The target is a bacterial Dabb family protein, with the sequence: MIRHIVSFQLLASDPAQRRAHSRELRDRLANLRDVDPGVADLEVFFDLGEDEKHWPVILVSTFSDREALERYQIHPRHRKVVAWMNDGVVAERVAVDYLLTPNIATI

The starting binder is a nanobody, numbered sequentially along its chain: EVQLQESGGGLVQAGGSLRLSCAASGRTFSIGAMGWFRQAPGKEREFVAEIIIPNSNTYYADSVKGRFTISRDNAKNTVYLQMNSLKPEDTAVYYCAAKLLGNGGKGYWGQGTQVTVSS

Computed backbone of the complex, before any changes:
Amino acid sequence: MIRHIVSFQLLASDPAQRRAHSRELRDRLANLRDVDPGVADLEVFFDLGEDEKHWPVILVSTFSDREALERYQIHPRHRKVVAWMNDGVVAERVAVDYLLTPNIATI
Amino acid sequence: EVQLQESGGGLVQAGGSLRLSCAASGRTFSIGAMGWFRQAPGKEREFVAEIIIPNSNTYYADSVKGRFTISRDNAKNTVYLQMNSLKPEDTAVYYCAAKLLGNGGKGYWGQGTQVTVSS
Repeated sequence: MIRHIVSFQLLASDPAQRRAHSRELRDRLANLRDVDPGVADLEVFFDLGEDEKHWPVILVSTFSDREALERYQIHPRHRKVVAWMNDGVVAERVAVDYLLTPNIATI
Repeated sequence: EVQLQESGGGLVQAGGSLRLSCAASGRTFSIGAMGWFRQAPGKEREFVAEIIIPNSNTYYADSVKGRFTISRDNAKNTVYLQMNSLKPEDTAVYYCAAKLLGNGGKGYWGQGTQVTVSS
């Protein structure tokens, strides 16, 4: 399994607009949960908002394999969300992909 | 490396108008937003207005909505803040700010320009 984590910095500085964009980003990303059967989990969380150096939104997702992650990323619905992000919402995103090793019961 | 230069501050009577300008120079290609913050003596710096560069959307603090207008010169990396119906409470140092697309959303600040509204 592959864990795909993405952190998002927002472009707007207006506090009300940052909250609105965070909620819409969460809602648009959550709607991608069903684009492929290899999406095992997909959740979006907000930062606590206590440190201005922190980025406001995090995606935590899990995929059955690399091919599932690749199908998710090229899916037309995912591309629509990215286009919306690029239209004045997200200043930057950074991602980590790592292998999620299941617990081995025979050890 | 972005430099911001404010101009247009000064003394004005209550109910008057003032126009601030901010010119960006240097590596301006990746600027994603430009705007204004202000700081009155003894207060924290607060958001005033911004314009988003890719789509020209504008956002305002509630305290200035309907009185202040932010605009951009399409041919230049310059933004303007038209301040109408000025109140003594608008007295502050006004700072131009820019935020990048990419590079962690890095921000840049001008040196500030004083706006004083007399009663």

All structures and outcomes described here are computed predictions, not laboratory measurements.

The variant E50→G + G102→N is far less likely to bind, by the model, than the starting design. Binder E50, in CDR2, lies against target A12 and S13 and hydrogen-bonds to the backbone of S13 and D14, while G102, in CDR3, pairs backbone to backbone with target A91. Glycine cannot make the glutamate's side-chain bonds, but the variant has no reliable placement on the target, and the two mutations cannot be judged separately.

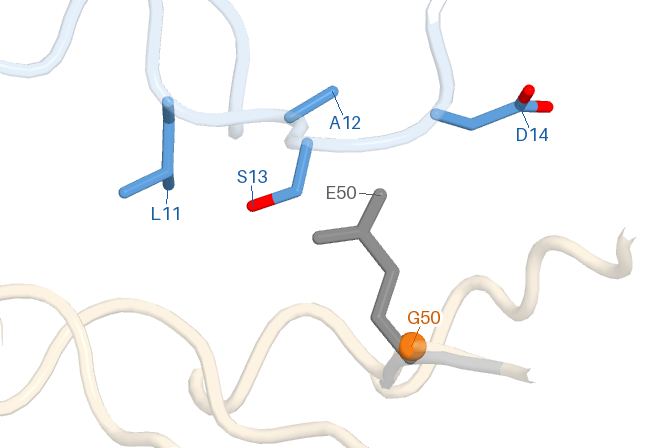
E50→G overlaid on the parent's pose near target L11 to D14, with the old side chain gray, the new one orange and target residues blue. Dashes in these pictures mark polar contacts in a single prediction; some don't hold up in repeat predictions, and the text doesn't count them.

G32→N + N103→D makes a much poorer predicted binder, with no dependable binding mode. In the parent sequence, G32 of CDR1 grazes target L11, and the backbone of N103 hydrogen-bonds to target E92. Asparagine may crowd the leucine, or the aspartate may be repelled by the glutamate.

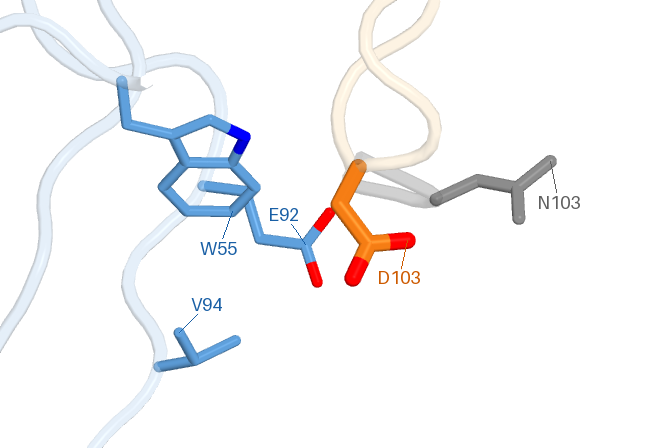
N103→D overlaid on the parent's pose, with target W55, E92 and V94.

With N55→R + G105→Y, predicted binding is far weaker and the docking uncertain. Binder N55 normally hydrogen-bonds to the backbone of target D87, and G105 skims target Q9, A91 and E92. Both replacements are much larger, so either could obstruct a close approach.

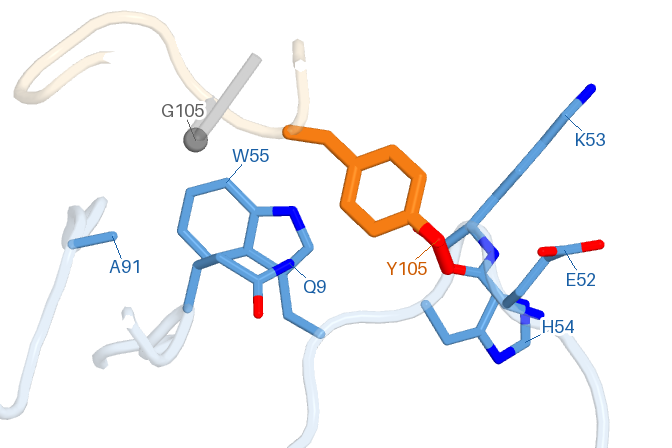
G105→Y among target residues including Q9, W55 and A91.

L100→R is predicted to boost binding, and the variant becomes the parent sequence. Leucine and arginine at this CDR3 position both make only marginal contact with target L11 and A91, so the contacts do not explain the gain.

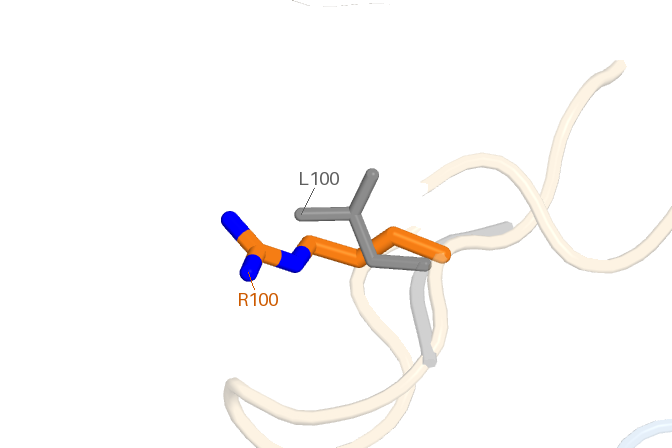
L100→R, with no target residue near enough to be drawn.

I52→L + L101→I leaves predicted binding about the same. Binder residue 52 keeps target L11 and G88 and adds A12, while residue 101 stays against L11. Binder P54 and N55 pick up some packing, and Y59 loses target A12. Exchanging these similar hydrophobic side chains seems to preserve the cover around target L11, but the parent sequence is retained.

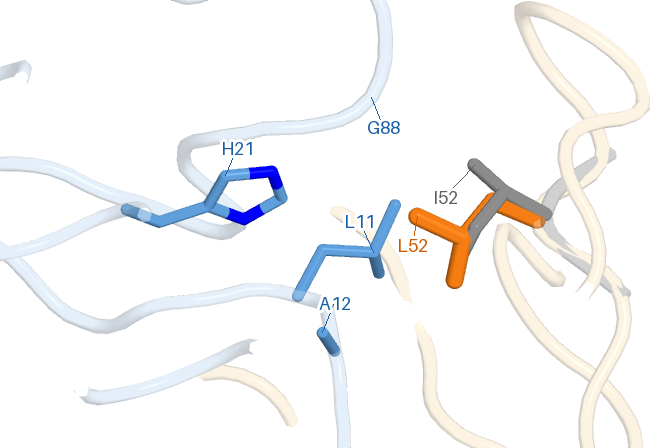
I52→L beside target L11, A12 and G88.

The variant P54→V + G104→I is expected to be a weaker binder and is set aside, even though it adds contacts. In CDR2, V54 rests on target D87, where proline only brushed G88, and N55 gains a hydrogen bond to D87. In CDR3, I104 reaches target W55 and keeps the backbone bond to E92. One possible hidden cost is strain, since isoleucine allows far fewer backbone conformations than glycine.

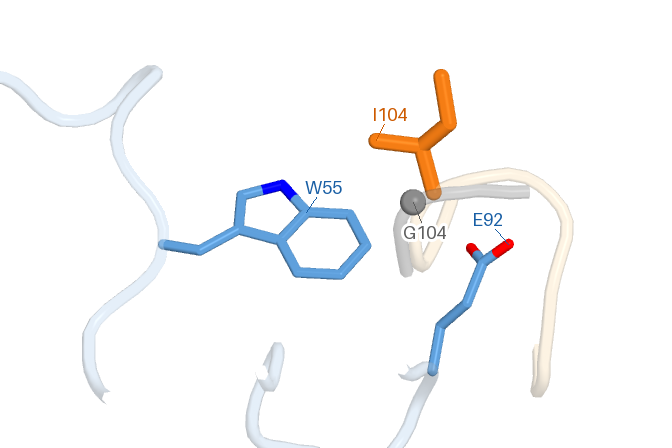
G104→I beside target W55 and E92.

G32→L + I52→F is predicted to diminish binding sharply, leaving no convincing complex. Binder G32 is at the edge of target L11, and I52 sits against L11 and G88. Enlarging both may overfill the space around that leucine, however well hydrophobic groups suit it chemically.

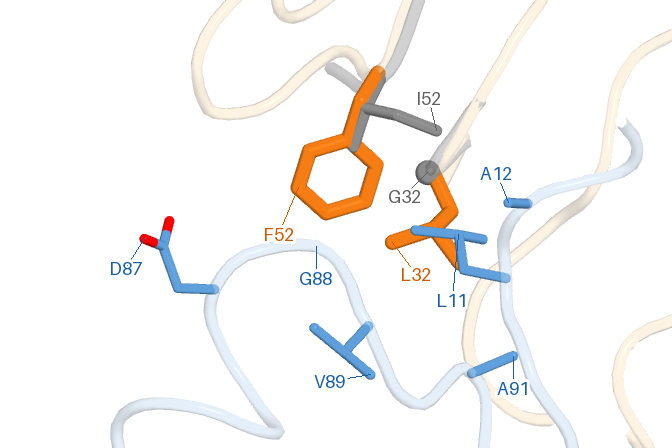
G32→L + I52→F overlaid on the parent's pose, with target residues including L11, A12 and G88.

Y59→H + G107→K gives a better predicted binder, and both mutations join R100 in the parent sequence. The smaller ring of H59, in CDR2, gives up target A12 but stays against D14 and Q17. In CDR3, K107 hydrogen-bonds to target S13, where glycine had no lasting contact, and K99 gains a bond to the backbone of target L10. The added polar contacts may account for the improvement, though neither mutation is tested alone.

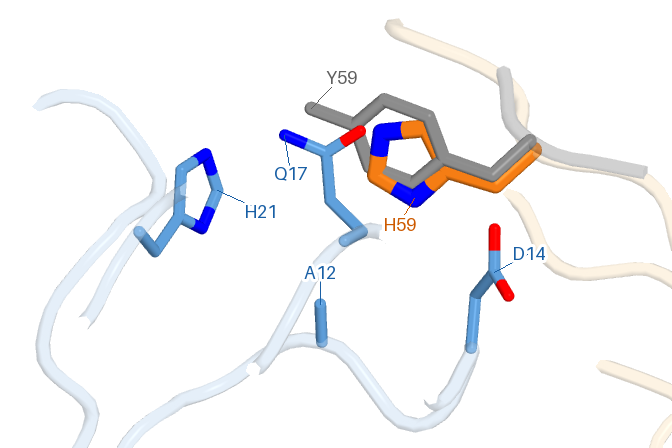
Y59→H with target A12, D14, Q17 and H21.

G104→P is much less likely to bind, by the model. The backbone hydrogen bond from binder residue 104 to target E92 disappears, leaving only a faint contact. Proline has no amide hydrogen to donate and restricts the loop's shape, which probably explains the loss.

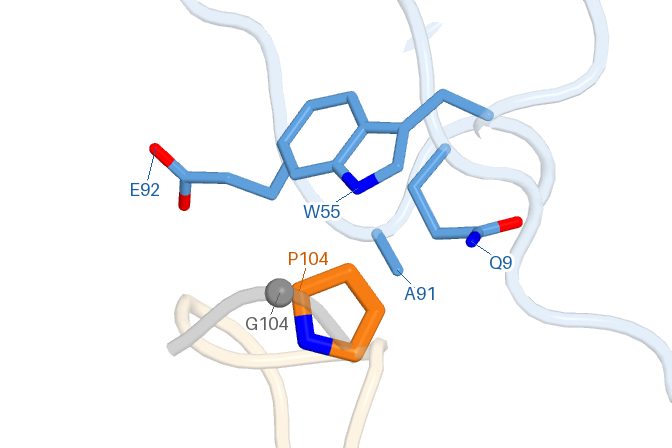
G104→P with target Q9, W55, A91 and E92.

Predicted binding is essentially unchanged by R100→T, so the parent sequence keeps its arginine. Threonine, too, only grazes target L11 and A91. A positive charge therefore appears unnecessary at this binder position.

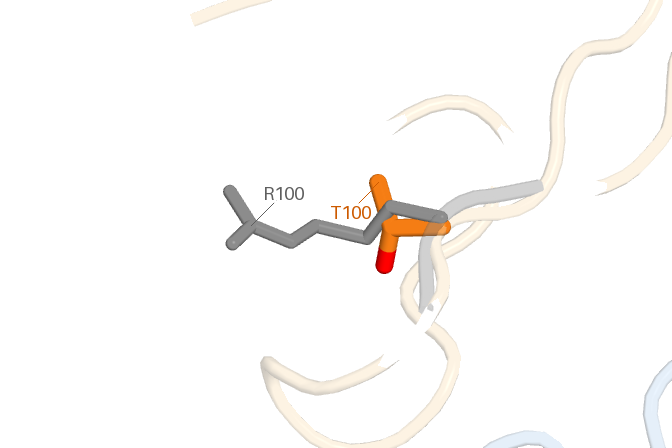
R100→T, with no target residue close enough to show.

I52→Q + L101→Y is expected to be a far weaker binder, and its position on the target is unresolved. In the parent sequence, I52 lies against target L11, A12 and G88, and L101 also presses on L11. A polar amide and a bulky phenol probably make a worse enclosure for the leucine than two aliphatic side chains.

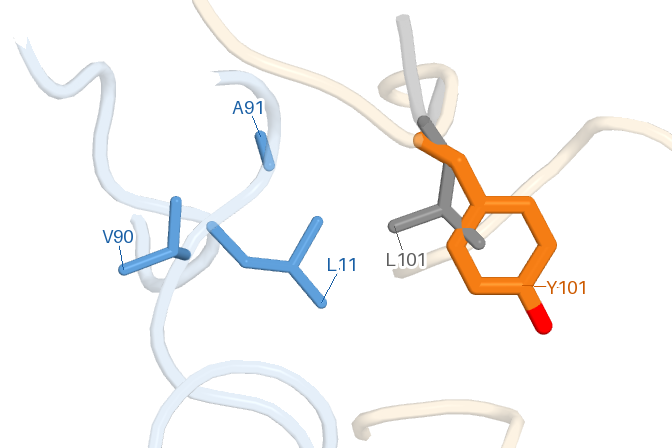
L101→Y overlaid on the parent's pose, with target L11, V90 and A91.

G102→H is about as likely to bind as the parent sequence, by the model, and is not adopted. Histidine preserves the backbone pairing with target A91, and binder K99 adds a hydrogen bond to the backbone of target A12. Position 102 can evidently accept a sizeable side chain while keeping its main chain in place.

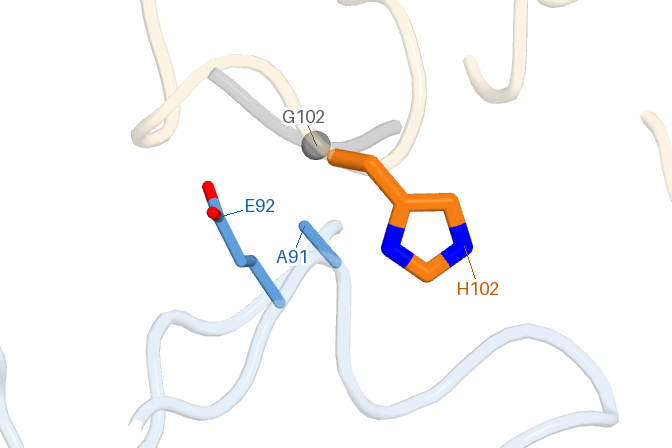
G102→H beside target A91 and E92.

G102→V is predicted to diminish binding greatly. The backbone bond to target A91 is lost, and valine makes only glancing contact with A91 and E92. Since the larger histidine is tolerated, shape is a likelier cause than size: valine branches at its first side-chain carbon and may push the main chain out of alignment.

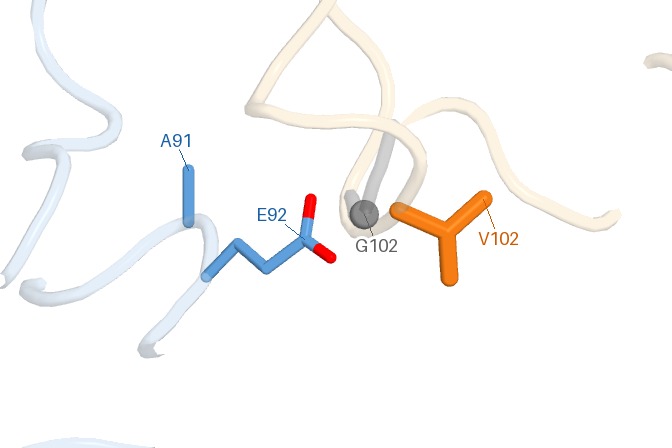
G102→V beside target A91 and E92.

For G32→W + E50→K, predicted binding is much weaker, and no credible complex forms. Tryptophan puts a large ring system where binder G32 just meets target L11. Lysine reverses the charge of E50 and cannot accept hydrogen bonds from the backbone of target S13 and D14. Either change could be enough.

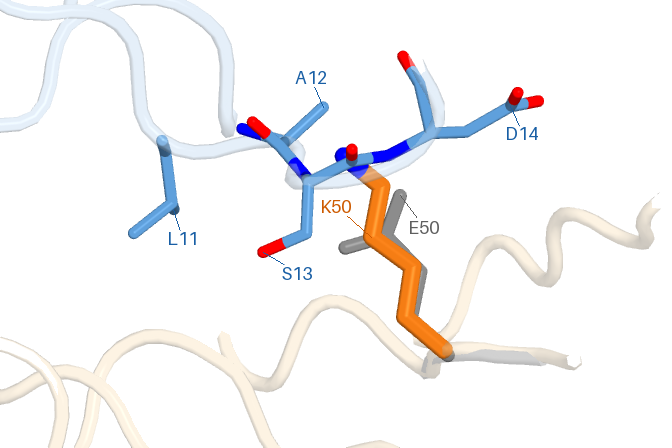
E50→K overlaid on the parent's pose near target L11 to D14.

E50→F alone yields a far poorer predicted binder with no settled docking. Phenylalanine might still lie against target A12 and S13, but it cannot replace the hydrogen bonds to the backbone of S13 and D14. This single mutation suggests that the binder's glutamate anchors the target loop, although the ring's bulk may add to the damage.

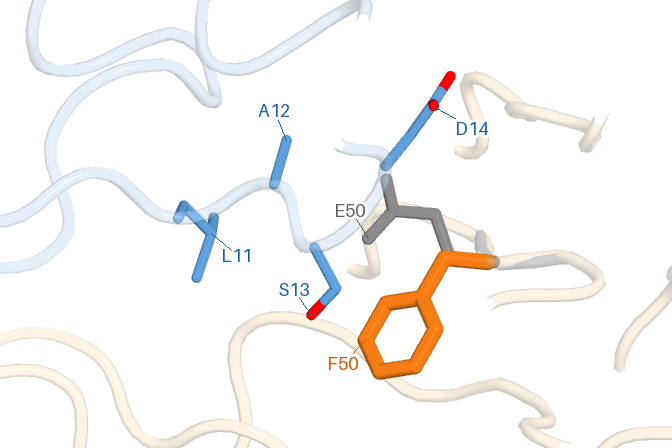
E50→F overlaid on the parent's pose near target L11 to D14.

The variant G32→V + I52→V is far less likely to bind, by the model, and cannot be placed reliably. Shortening binder I52 could loosen its fit against target L11, A12 and G88, while V32 adds bulk beside L11. Every variant that replaces G32 fares this badly, hinting at limited room, but each also carries a second mutation.

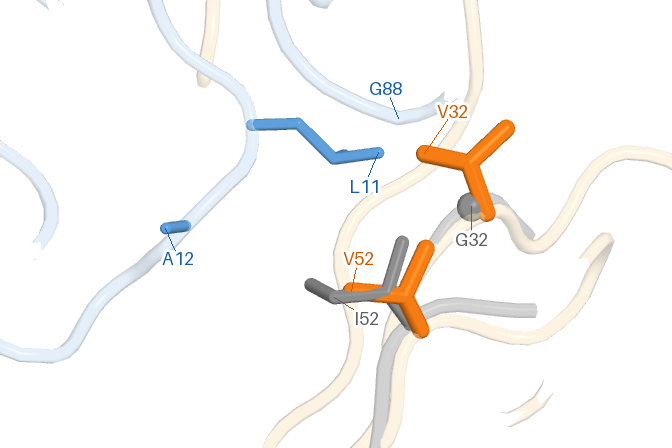
G32→V + I52→V overlaid on the parent's pose, with target L11, A12 and G88.

P54→I + R100→L is expected to be a stronger binder and becomes the parent sequence. Where proline merely skimmed target L11 and G88, I54 packs against D87, and binder N55 gains a hydrogen bond to the same aspartate. The restored L100 remains peripheral to target L11 and A91, so the CDR2 change is the likelier source of the gain, though it is not isolated. V54 made the same contacts earlier, which casts suspicion on its partner, G104→I.

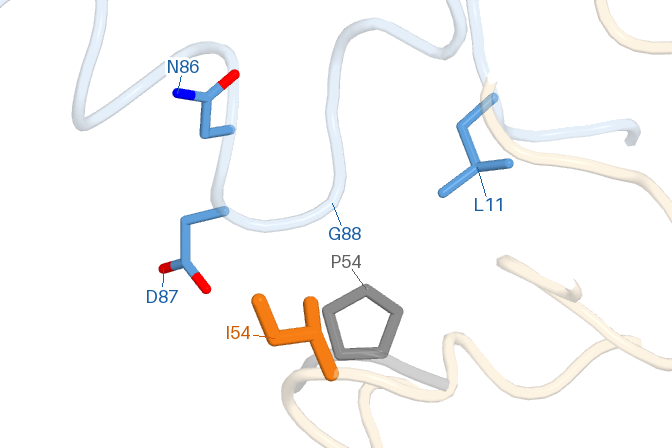
P54→I with target L11, N86, D87 and G88.

With E50→Q + G104→V, predicted binding is far weaker, no trustworthy arrangement emerges, and the parent sequence stands. Glutamine resembles binder E50 in shape but lacks its charge, and may hold the backbone of target S13 and D14 less firmly. Valine may constrain the CDR3 backbone where G104 bonds to target E92. Their separate effects are unknown.

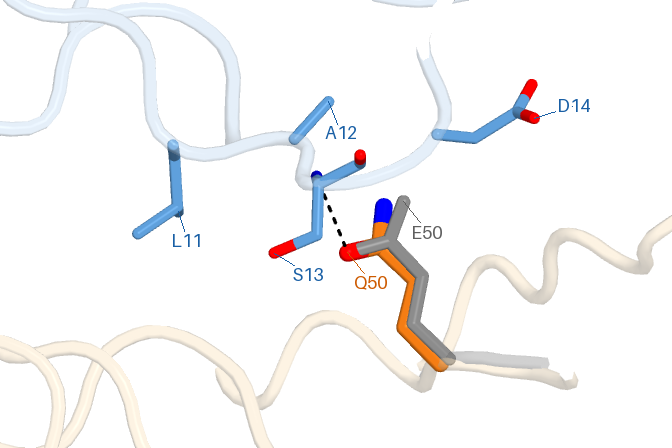
E50→Q overlaid on the parent's pose near target L11 to D14.

The best design overall carries P54→I + Y59→H + G107→K, with residue 100 back to leucine. It is a far better predicted binder than the starting design and has a confidently modelled interface, although the bond from K107 to target S13 is not evident in the final complex.

Its sequence is: EVQLQESGGGLVQAGGSLRLSCAASGRTFSIGAMGWFRQAPGKEREFVAEIIIINSNTHYADSVKGRFTISRDNAKNTVYLQMNSLKPEDTAVYYCAAKLLGNGGKKYWGQGTQVTVSS

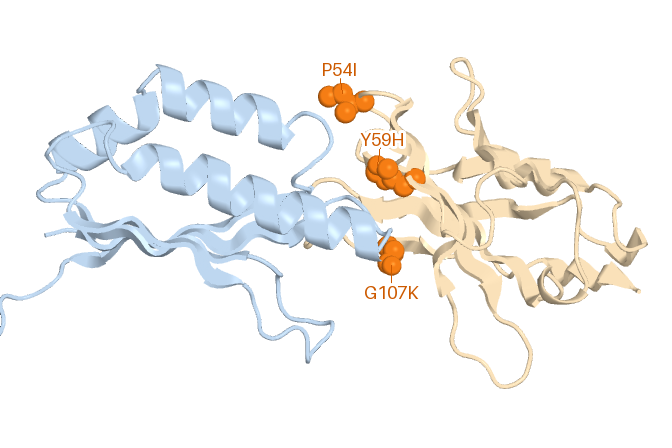
The whole final complex, with the target pale blue, the binder pale orange and side chains that differ from the start as orange spheres.

Against this target, the predictions favor a binder that grips the loop from L11 to D14. Binder A33, I52, L101 and the long chain of K99 surround target L11, with medium-sized aliphatic residues suiting positions 52 and 101. Framework F37 and F47 lie against target S13, while E50 and K99 hydrogen-bond to the target backbone. Glutamate is the only supported choice at position 50, and glycine is the safest at 32.

On either side of this core, the predictions favor isoleucine at 54 and asparagine at 55 against target D87, and a CDR3 backbone at 102 to 104 that bonds to target A91 and E92. That stretch does best with glycine or histidine at 102 and glycine at 104. Histidine at 59 and lysine at 107 are supported as a pair, and position 100 accepts varied side chains. The changes to avoid are replacing E50, adding bulk or polarity around target L11, and putting valine at 102 or proline, and probably branched residues, at 104.